# Mutations at the interface between an antibody Fv and a yeast single-stranded DNA-binding protein

The target is a single-stranded DNA-binding protein from the budding yeast order Saccharomycetales. The site comprises a strand near its C terminus, the charged loop that follows, and parts of a neighbouring strand and helix.

Target sequence: MLRLQARTFSSTARAQLAKINLIGTIGSDVTKATTSTGKEYVRYSLAVDSRSKNNDSTSWFNIACFNENQANFMSERLGKGARVYVEADVSNSLVEREDGSKYISWVLFQNNLEVVRFPKREEPAESE

Starting antibody Fv: VH: QITLKESGPTLVKPTQTLTLTCTVSGFSLTSYGVHWIRQPPGKALEWLGVIFKTGLLFYNAAFMSRLTITKDNSKNQVVLTMNNMDPVDTATYYCARDLKGTYSFAYWGQGTLVTVSS VL: DIQMTQSPSSLSASVGDRVTITCKASQDISYYLAWYQQKPGKAPKLLIYDADRRFTGVPDRFSGSGYGTDFTFTISSLQPEDIATYFCQQAAGTHYTFGQGTKLEIK

All structures and effects on binding described here are computed predictions, not measurements. Numbering is sequential along each chain, and antibody residues are always marked heavy or light.

In the starting design, heavy Phe52, Lys53, Thr54 and Leu56 of CDR-H2 gather around target Glu114. Light Thr94 and Ala92 of CDR-L3 form backbone hydrogen bonds with target Val116 and Phe118, respectively. CDR-L1 and the framework residue light Tyr67 follow the target loop out to Pro124, while light Asp50 forms a salt bridge with Arg77 on the target helix.

## 1. Heavy 103 with light 52 and 93

The first candidate changes heavy tyrosine 103 to lysine, light aspartate 52 to serine and light glycine 93 to aspartate, and is predicted to be strongly beneficial. In CDR-H3, heavy Tyr103 packs against target Val115 and Phe118 and hydrogen bonds to the Val115 backbone, whereas the lysine only grazes them. In CDR-L3, light Asp93 rests against target Arg117, which the glycine hardly reaches, placing a negative charge beside a positive one. Light position 52, in CDR-L2, has no lasting target contact in either form.

The pose also shifts. Light Thr94 adds a hydrogen bond to the target Val116 backbone, while heavy Leu56 and Thr102 lose their packing against target Glu114 and Arg77, respectively. Charge pairing may contribute, but no single mutation can be credited. All three are carried forward.

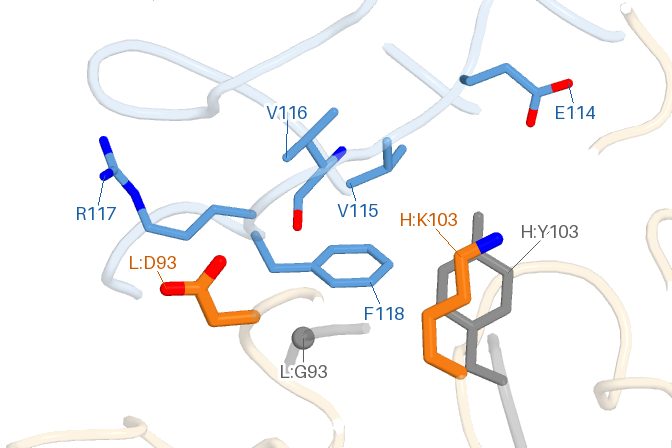
Heavy tyrosine 103 to lysine and light glycine 93 to aspartate beside target Glu114 to Phe118, with old side chains gray, new ones orange and target residues blue. Throughout, dashed lines are the polar contacts of just the one model drawn; the description keeps to bonds found in a majority of the models.

## 2. Light 94

Changing light threonine 94 to valine is predicted to be neutral relative to the best design so far. Valine has a similar shape and preserves the packing and backbone pairing with target Val116, but lacks the hydroxyl for the additional hydrogen bond. At target Glu114, heavy Lys103 gains a salt bridge, while the heavy Lys53 backbone bond and heavy Thr54 packing disappear. The hydroxyl seems dispensable here, though the mutation is not adopted.

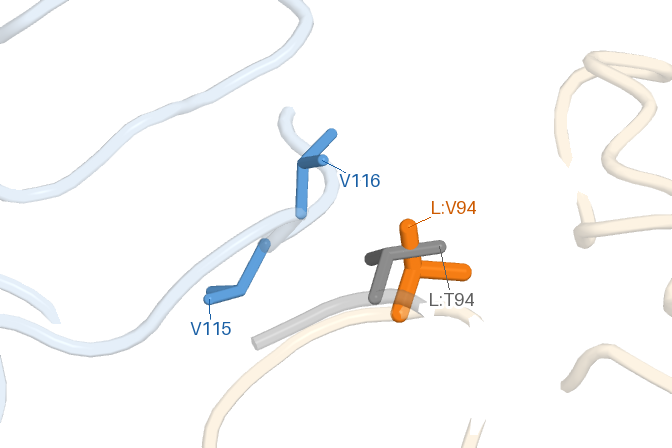
Light threonine 94 to valine, with target Val115 and Val116.

## 3. Light 30

Mutating light serine 30 to asparagine is expected to hurt. Either residue hydrogen bonds to the target Arg121 backbone, but with asparagine present, light Tyr67 no longer packs against that arginine. The contacts around target Glu114 change as they do in the neutral second candidate, so they are an unlikely explanation alone. The larger amide may disturb the fit along the target loop, and serine stays.

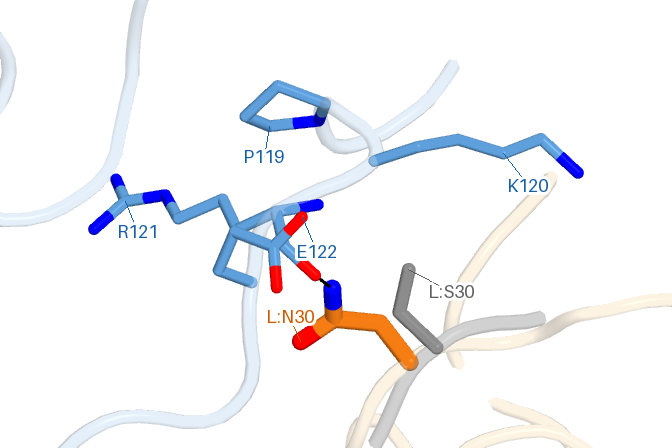
Light serine 30 to asparagine, with target Pro119 to Glu122.

## 4. Heavy 98

The mutation of heavy aspartate 98 to asparagine is predicted to be beneficial. Neither residue makes steady contact with the target. However, heavy Lys103, in the same CDR-H3 loop, now hydrogen bonds to the target Val115 backbone and lies against Val115 and Phe118. Removing a nearby negative charge may free the lysine or reshape its loop, an indirect effect. This candidate becomes the best design so far.

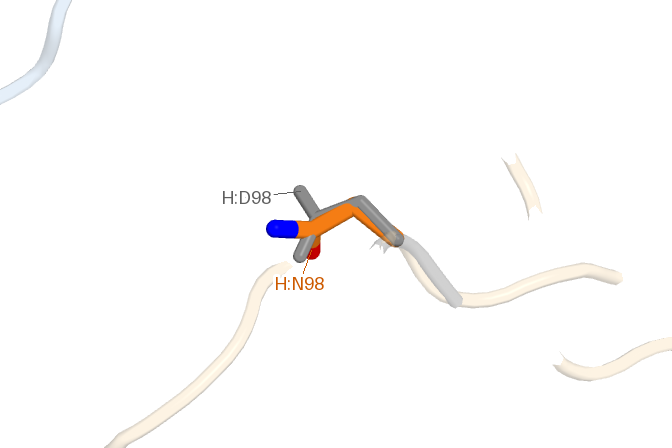
Heavy aspartate 98 to asparagine, with no target residue near enough to be drawn.

## 5. Light 32

Converting light tyrosine 32 to phenylalanine is expected to make little difference. The ring still lies against target Phe118 and now also meets Arg121, but the hydrogen bond to the target Pro119 backbone goes with the hydroxyl. Elsewhere, the heavy Gly101 backbone bonds to target Arg77, and light Thr94 loses a bond to the target Val115 backbone. The ring appears more important than its hydroxyl. Tyrosine is retained.

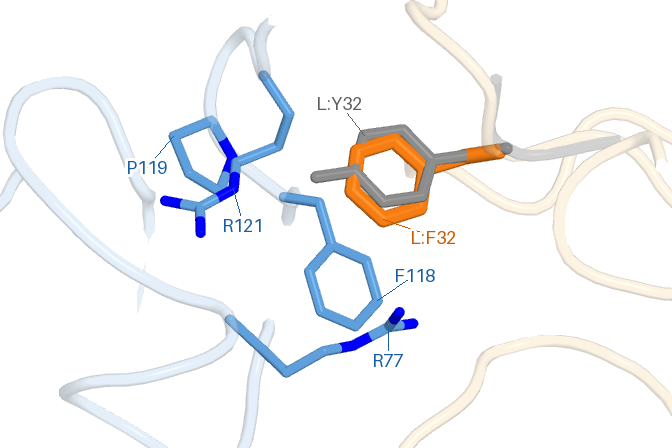
Light tyrosine 32 to phenylalanine, with target Arg77, Phe118, Pro119 and Arg121.

## 6. Heavy 103 with light 32 and 50

Together, heavy lysine 103 to isoleucine, light tyrosine 32 to aspartate and light aspartate 50 to isoleucine are predicted to be strongly deleterious. Heavy Ile103 gives up the contacts with target Val115 and only brushes Phe118. Light Asp32 loses the tyrosine's contacts with target Phe118 and Pro119, and instead takes over the Arg77 salt bridge, which light Ile50 cannot form.

Target Arg77 thus keeps an acidic partner, while Phe118 loses packing from both chains. Uncovering this hydrophobic ring is a plausible cause, although the mutations are not tested separately. None is kept.

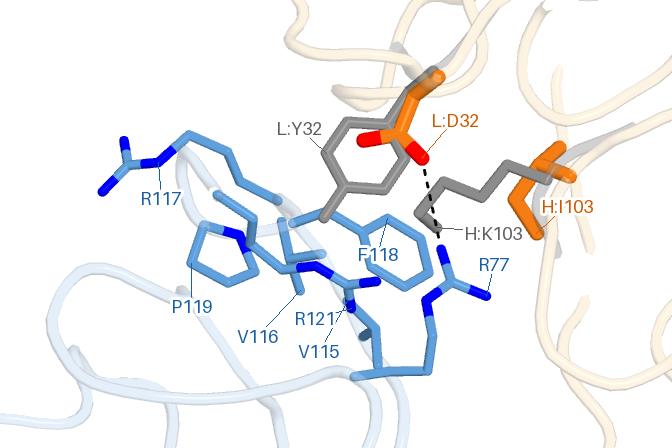
Light tyrosine 32 to aspartate and heavy lysine 103 to isoleucine, with target residues including Arg77, Val115, Phe118 and Pro119.

## 7. Light 31

The prediction for light tyrosine 31 to phenylalanine is neutral. Both rings sit against target Arg121 and Pro124, and no other contact changes. This suggests that the flat aromatic surface, well suited to arginine and proline, does the work without the hydroxyl. The best design so far stands.

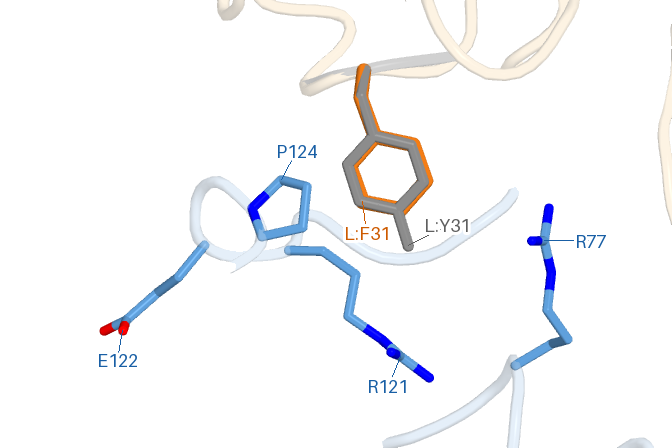
Light tyrosine 31 to phenylalanine, with target Arg77, Arg121, Glu122 and Pro124.

## 8. Light 50

Lengthening light aspartate 50 to glutamate is expected neither to help nor to hurt. The salt bridge from CDR-L2 to target Arg77 persists, probably because the flexible side chains accommodate the extra methylene. As in candidate 5, heavy Gly101 gains a backbone bond to target Arg77 and light Thr94 loses its bond to target Val115. Aspartate remains.

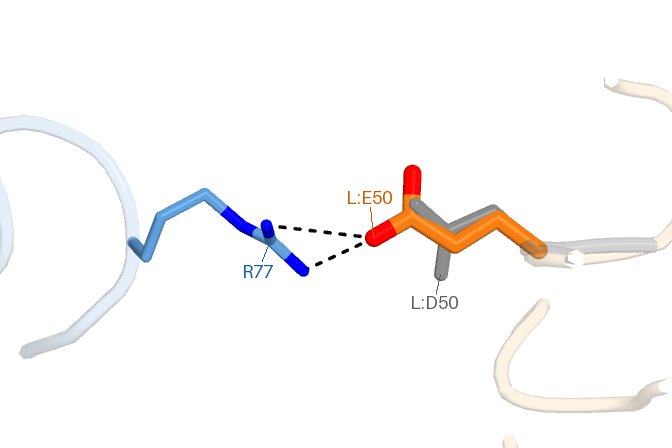
Light aspartate 50 to glutamate, with target Arg77.

## 9. Heavy 52 with light 92 and 93

This candidate combines heavy phenylalanine 52 to tyrosine, light alanine 92 to leucine and light aspartate 93 to glycine, and is predicted to be deleterious. Heavy Tyr52 still rests on target Glu114, but the heavy Lys53 backbone and heavy Thr54 stop hydrogen bonding to that glutamate. Light Leu92 keeps the backbone pairing with target Phe118 and adds packing against Arg117 and Phe118, while light Gly93 gives up the aspartate's packing against target Arg117.

The cost could come from the disturbed CDR-H2 bonds, the missing acid or both. The candidate is set aside.

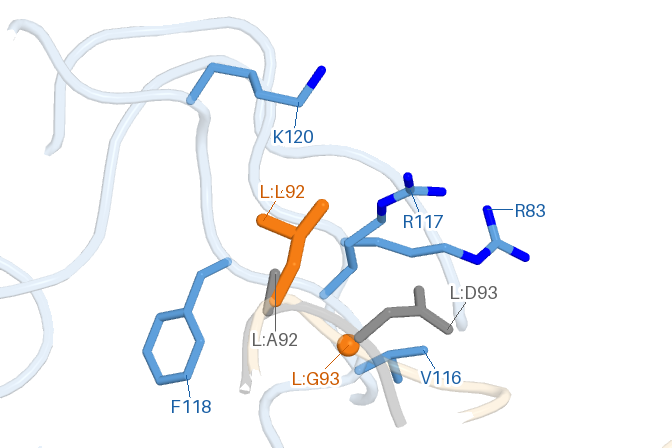
Light alanine 92 to leucine and light aspartate 93 to glycine, with target residues including Val116, Arg117 and Phe118.

## 10. Light 30, 31 and 32

Changing light serine 30 to alanine, light tyrosine 31 to histidine and light tyrosine 32 to phenylalanine is expected to hurt. CDR-L1 loses its hydrogen bonds to the target backbone at Arg121 and Pro119, and light His31 does not reproduce the packing against target Arg121 and Pro124. Light Phe32 still covers target Phe118. Farther away, heavy Thr54 loses its hydrogen bonds to target Glu114.

Because the phenylalanine alone is neutral, the other two mutations or the combined losses probably account for the result. The set is not carried forward.

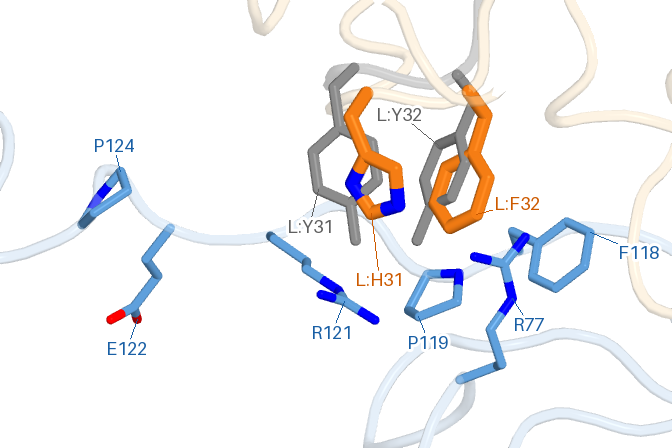
Light tyrosine 32 to phenylalanine and light tyrosine 31 to histidine, with target residues including Phe118, Pro119, Arg121 and Pro124.

## 11. Heavy 54 and 103 with light 94

Heavy threonine 54 to proline, heavy lysine 103 to alanine and light threonine 94 to glutamine are together expected to hurt severely. Heavy Thr54 nestles against target Tyr85, Glu87, Asn112 and Glu114, bonding to Glu114 through both backbone and side chain. Proline has neither a backbone NH nor a hydroxyl and makes no stable contact. Heavy Lys53 also leaves target Leu113 and Glu114 for a salt bridge with Glu87.

Heavy Ala103 loses target Val115 and scarcely reaches Phe118, while light Gln94 retains only the backbone pairing and packing with target Val116. Disruption of CDR-H2 likely contributes, but its share is unknown. All three mutations are dropped.

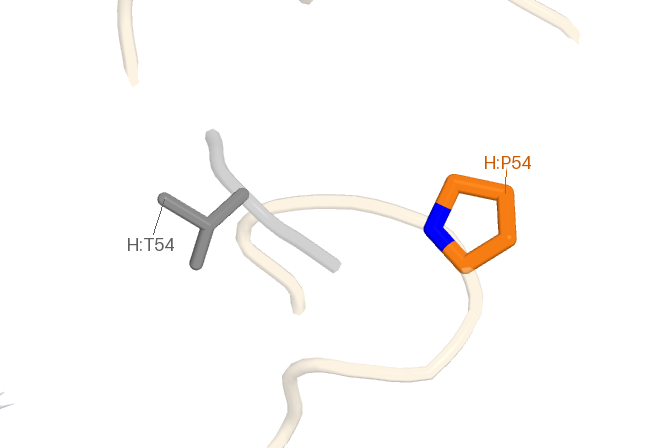
Heavy threonine 54 to proline, with the old binder laid onto the new pose and no target residue near enough to be drawn.

## 12. Heavy 54 with light 31 and 93

For heavy threonine 54 to alanine, light tyrosine 31 to leucine and light aspartate 93 to asparagine, the predicted effect is deleterious. Heavy Ala54 only skims target Glu87 and Asn112, and neither it nor the heavy Lys53 backbone bonds to target Glu114. Light Leu31 loses target Arg121 and makes only glancing contact with Pro124. Light Asn93 still lies against target Arg117, without a complementary charge.

Each mutation removes a potentially useful feature, and new packing by heavy Lys103 on target Val116 and light Tyr67 on target Pro124 apparently does not compensate. The best design so far is unchanged.

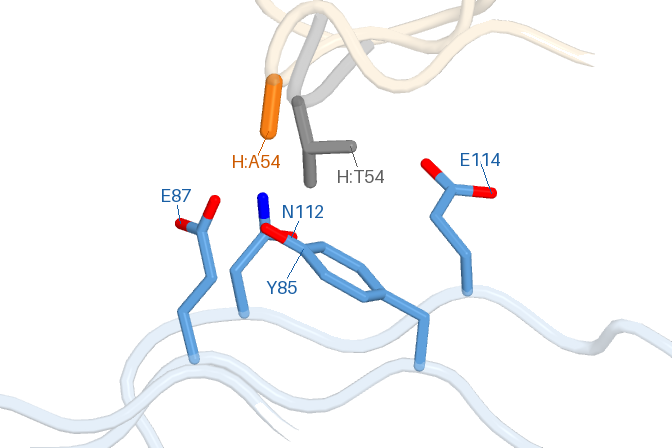
Heavy threonine 54 to alanine, with target Tyr85, Glu87, Asn112 and Glu114.

## 13. Light 92

On its own, light alanine 92 to leucine is predicted to be neutral. The backbone pairing with target Phe118 holds, the larger side chain meets Arg117 and Phe118, and the light Asp28 backbone bonds to target Lys120. These gains may be offset as light Thr94 loses its bond to target Val115 and its packing against Val116. Leucine alone is therefore unlikely to explain candidate 9. Alanine stays.

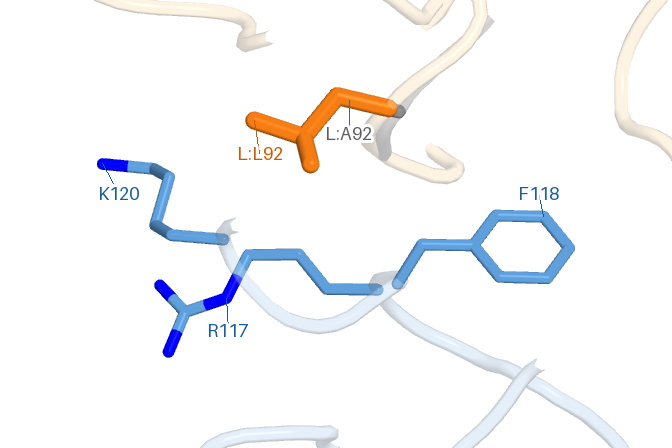
Light alanine 92 to leucine, with target Arg117, Phe118 and Lys120.

## 14. Heavy 102

Mutating heavy threonine 102 to isoleucine has a neutral predicted effect. This CDR-H3 threonine only grazes target Arg77 and Phe118, and isoleucine merely brushes Arg77. The added hydrophobic bulk seems to find no surface to cover, and it is not adopted.

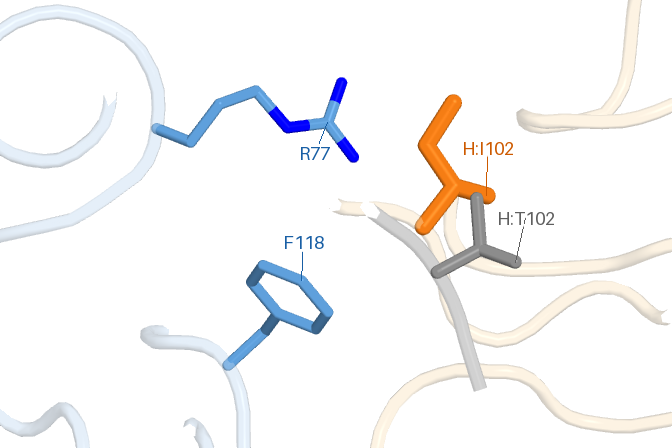
Heavy threonine 102 to isoleucine, with target Arg77 and Phe118.

## Final design

Candidate 4 is the best overall. It carries heavy aspartate 98 to asparagine, heavy tyrosine 103 to lysine, light aspartate 52 to serine and light glycine 93 to aspartate. Together these are predicted to be strongly beneficial relative to the start, and the interface is modelled with confidence.

Final sequence: VH: QITLKESGPTLVKPTQTLTLTCTVSGFSLTSYGVHWIRQPPGKALEWLGVIFKTGLLFYNAAFMSRLTITKDNSKNQVVLTMNNMDPVDTATYYCARNLKGTKSFAYWGQGTLVTVSS VL: DIQMTQSPSSLSASVGDRVTITCKASQDISYYLAWYQQKPGKAPKLLIYDASRRFTGVPDRFSGSGYGTDFTFTISSLQPEDIATYFCQQAADTHYTFGQGTKLEIK

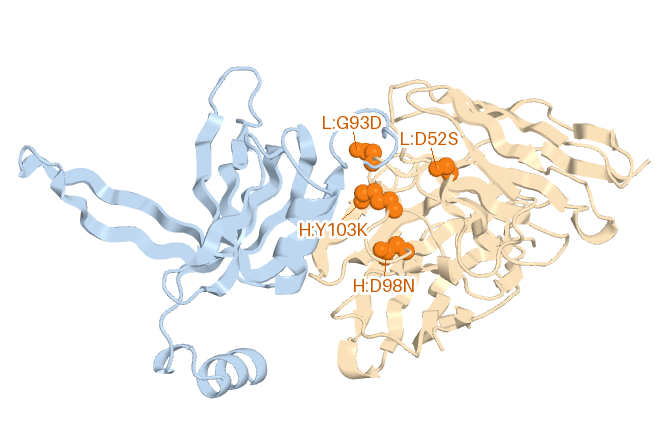
The whole final complex, with the target pale blue, the binder pale orange and side chains that differ from the start as orange spheres.

## What this target wants from a binder

The predictions favor a binder that follows the target's exposed backbone from Leu113 to Arg121 and complements the charges around it. Heavy Lys53 and Thr54 supply a positive charge and hydrogen bond donors for target Glu114. An acid of either length at light 50 pairs with target Arg77, and light Asp93 appears to suit target Arg117, although it is never tested alone. Light 92 and 94 pair through their backbones and tolerate leucine and valine, respectively.

Along the target loop, the favored arrangement is a small serine at light 30 and tyrosine or phenylalanine at light 31 and 32, supported by light Tyr67. Heavy Lys103 engages target Val115 and Phe118 more fully with an uncharged asparagine at heavy 98.

The predictions disfavor asparagine at light 30 and combinations that uncover target Phe118, loosen CDR-L1 or break the bonds between heavy Thr54 and target Glu114. Extra hydrophobic bulk at light 92 or heavy 102 brings no expected gain.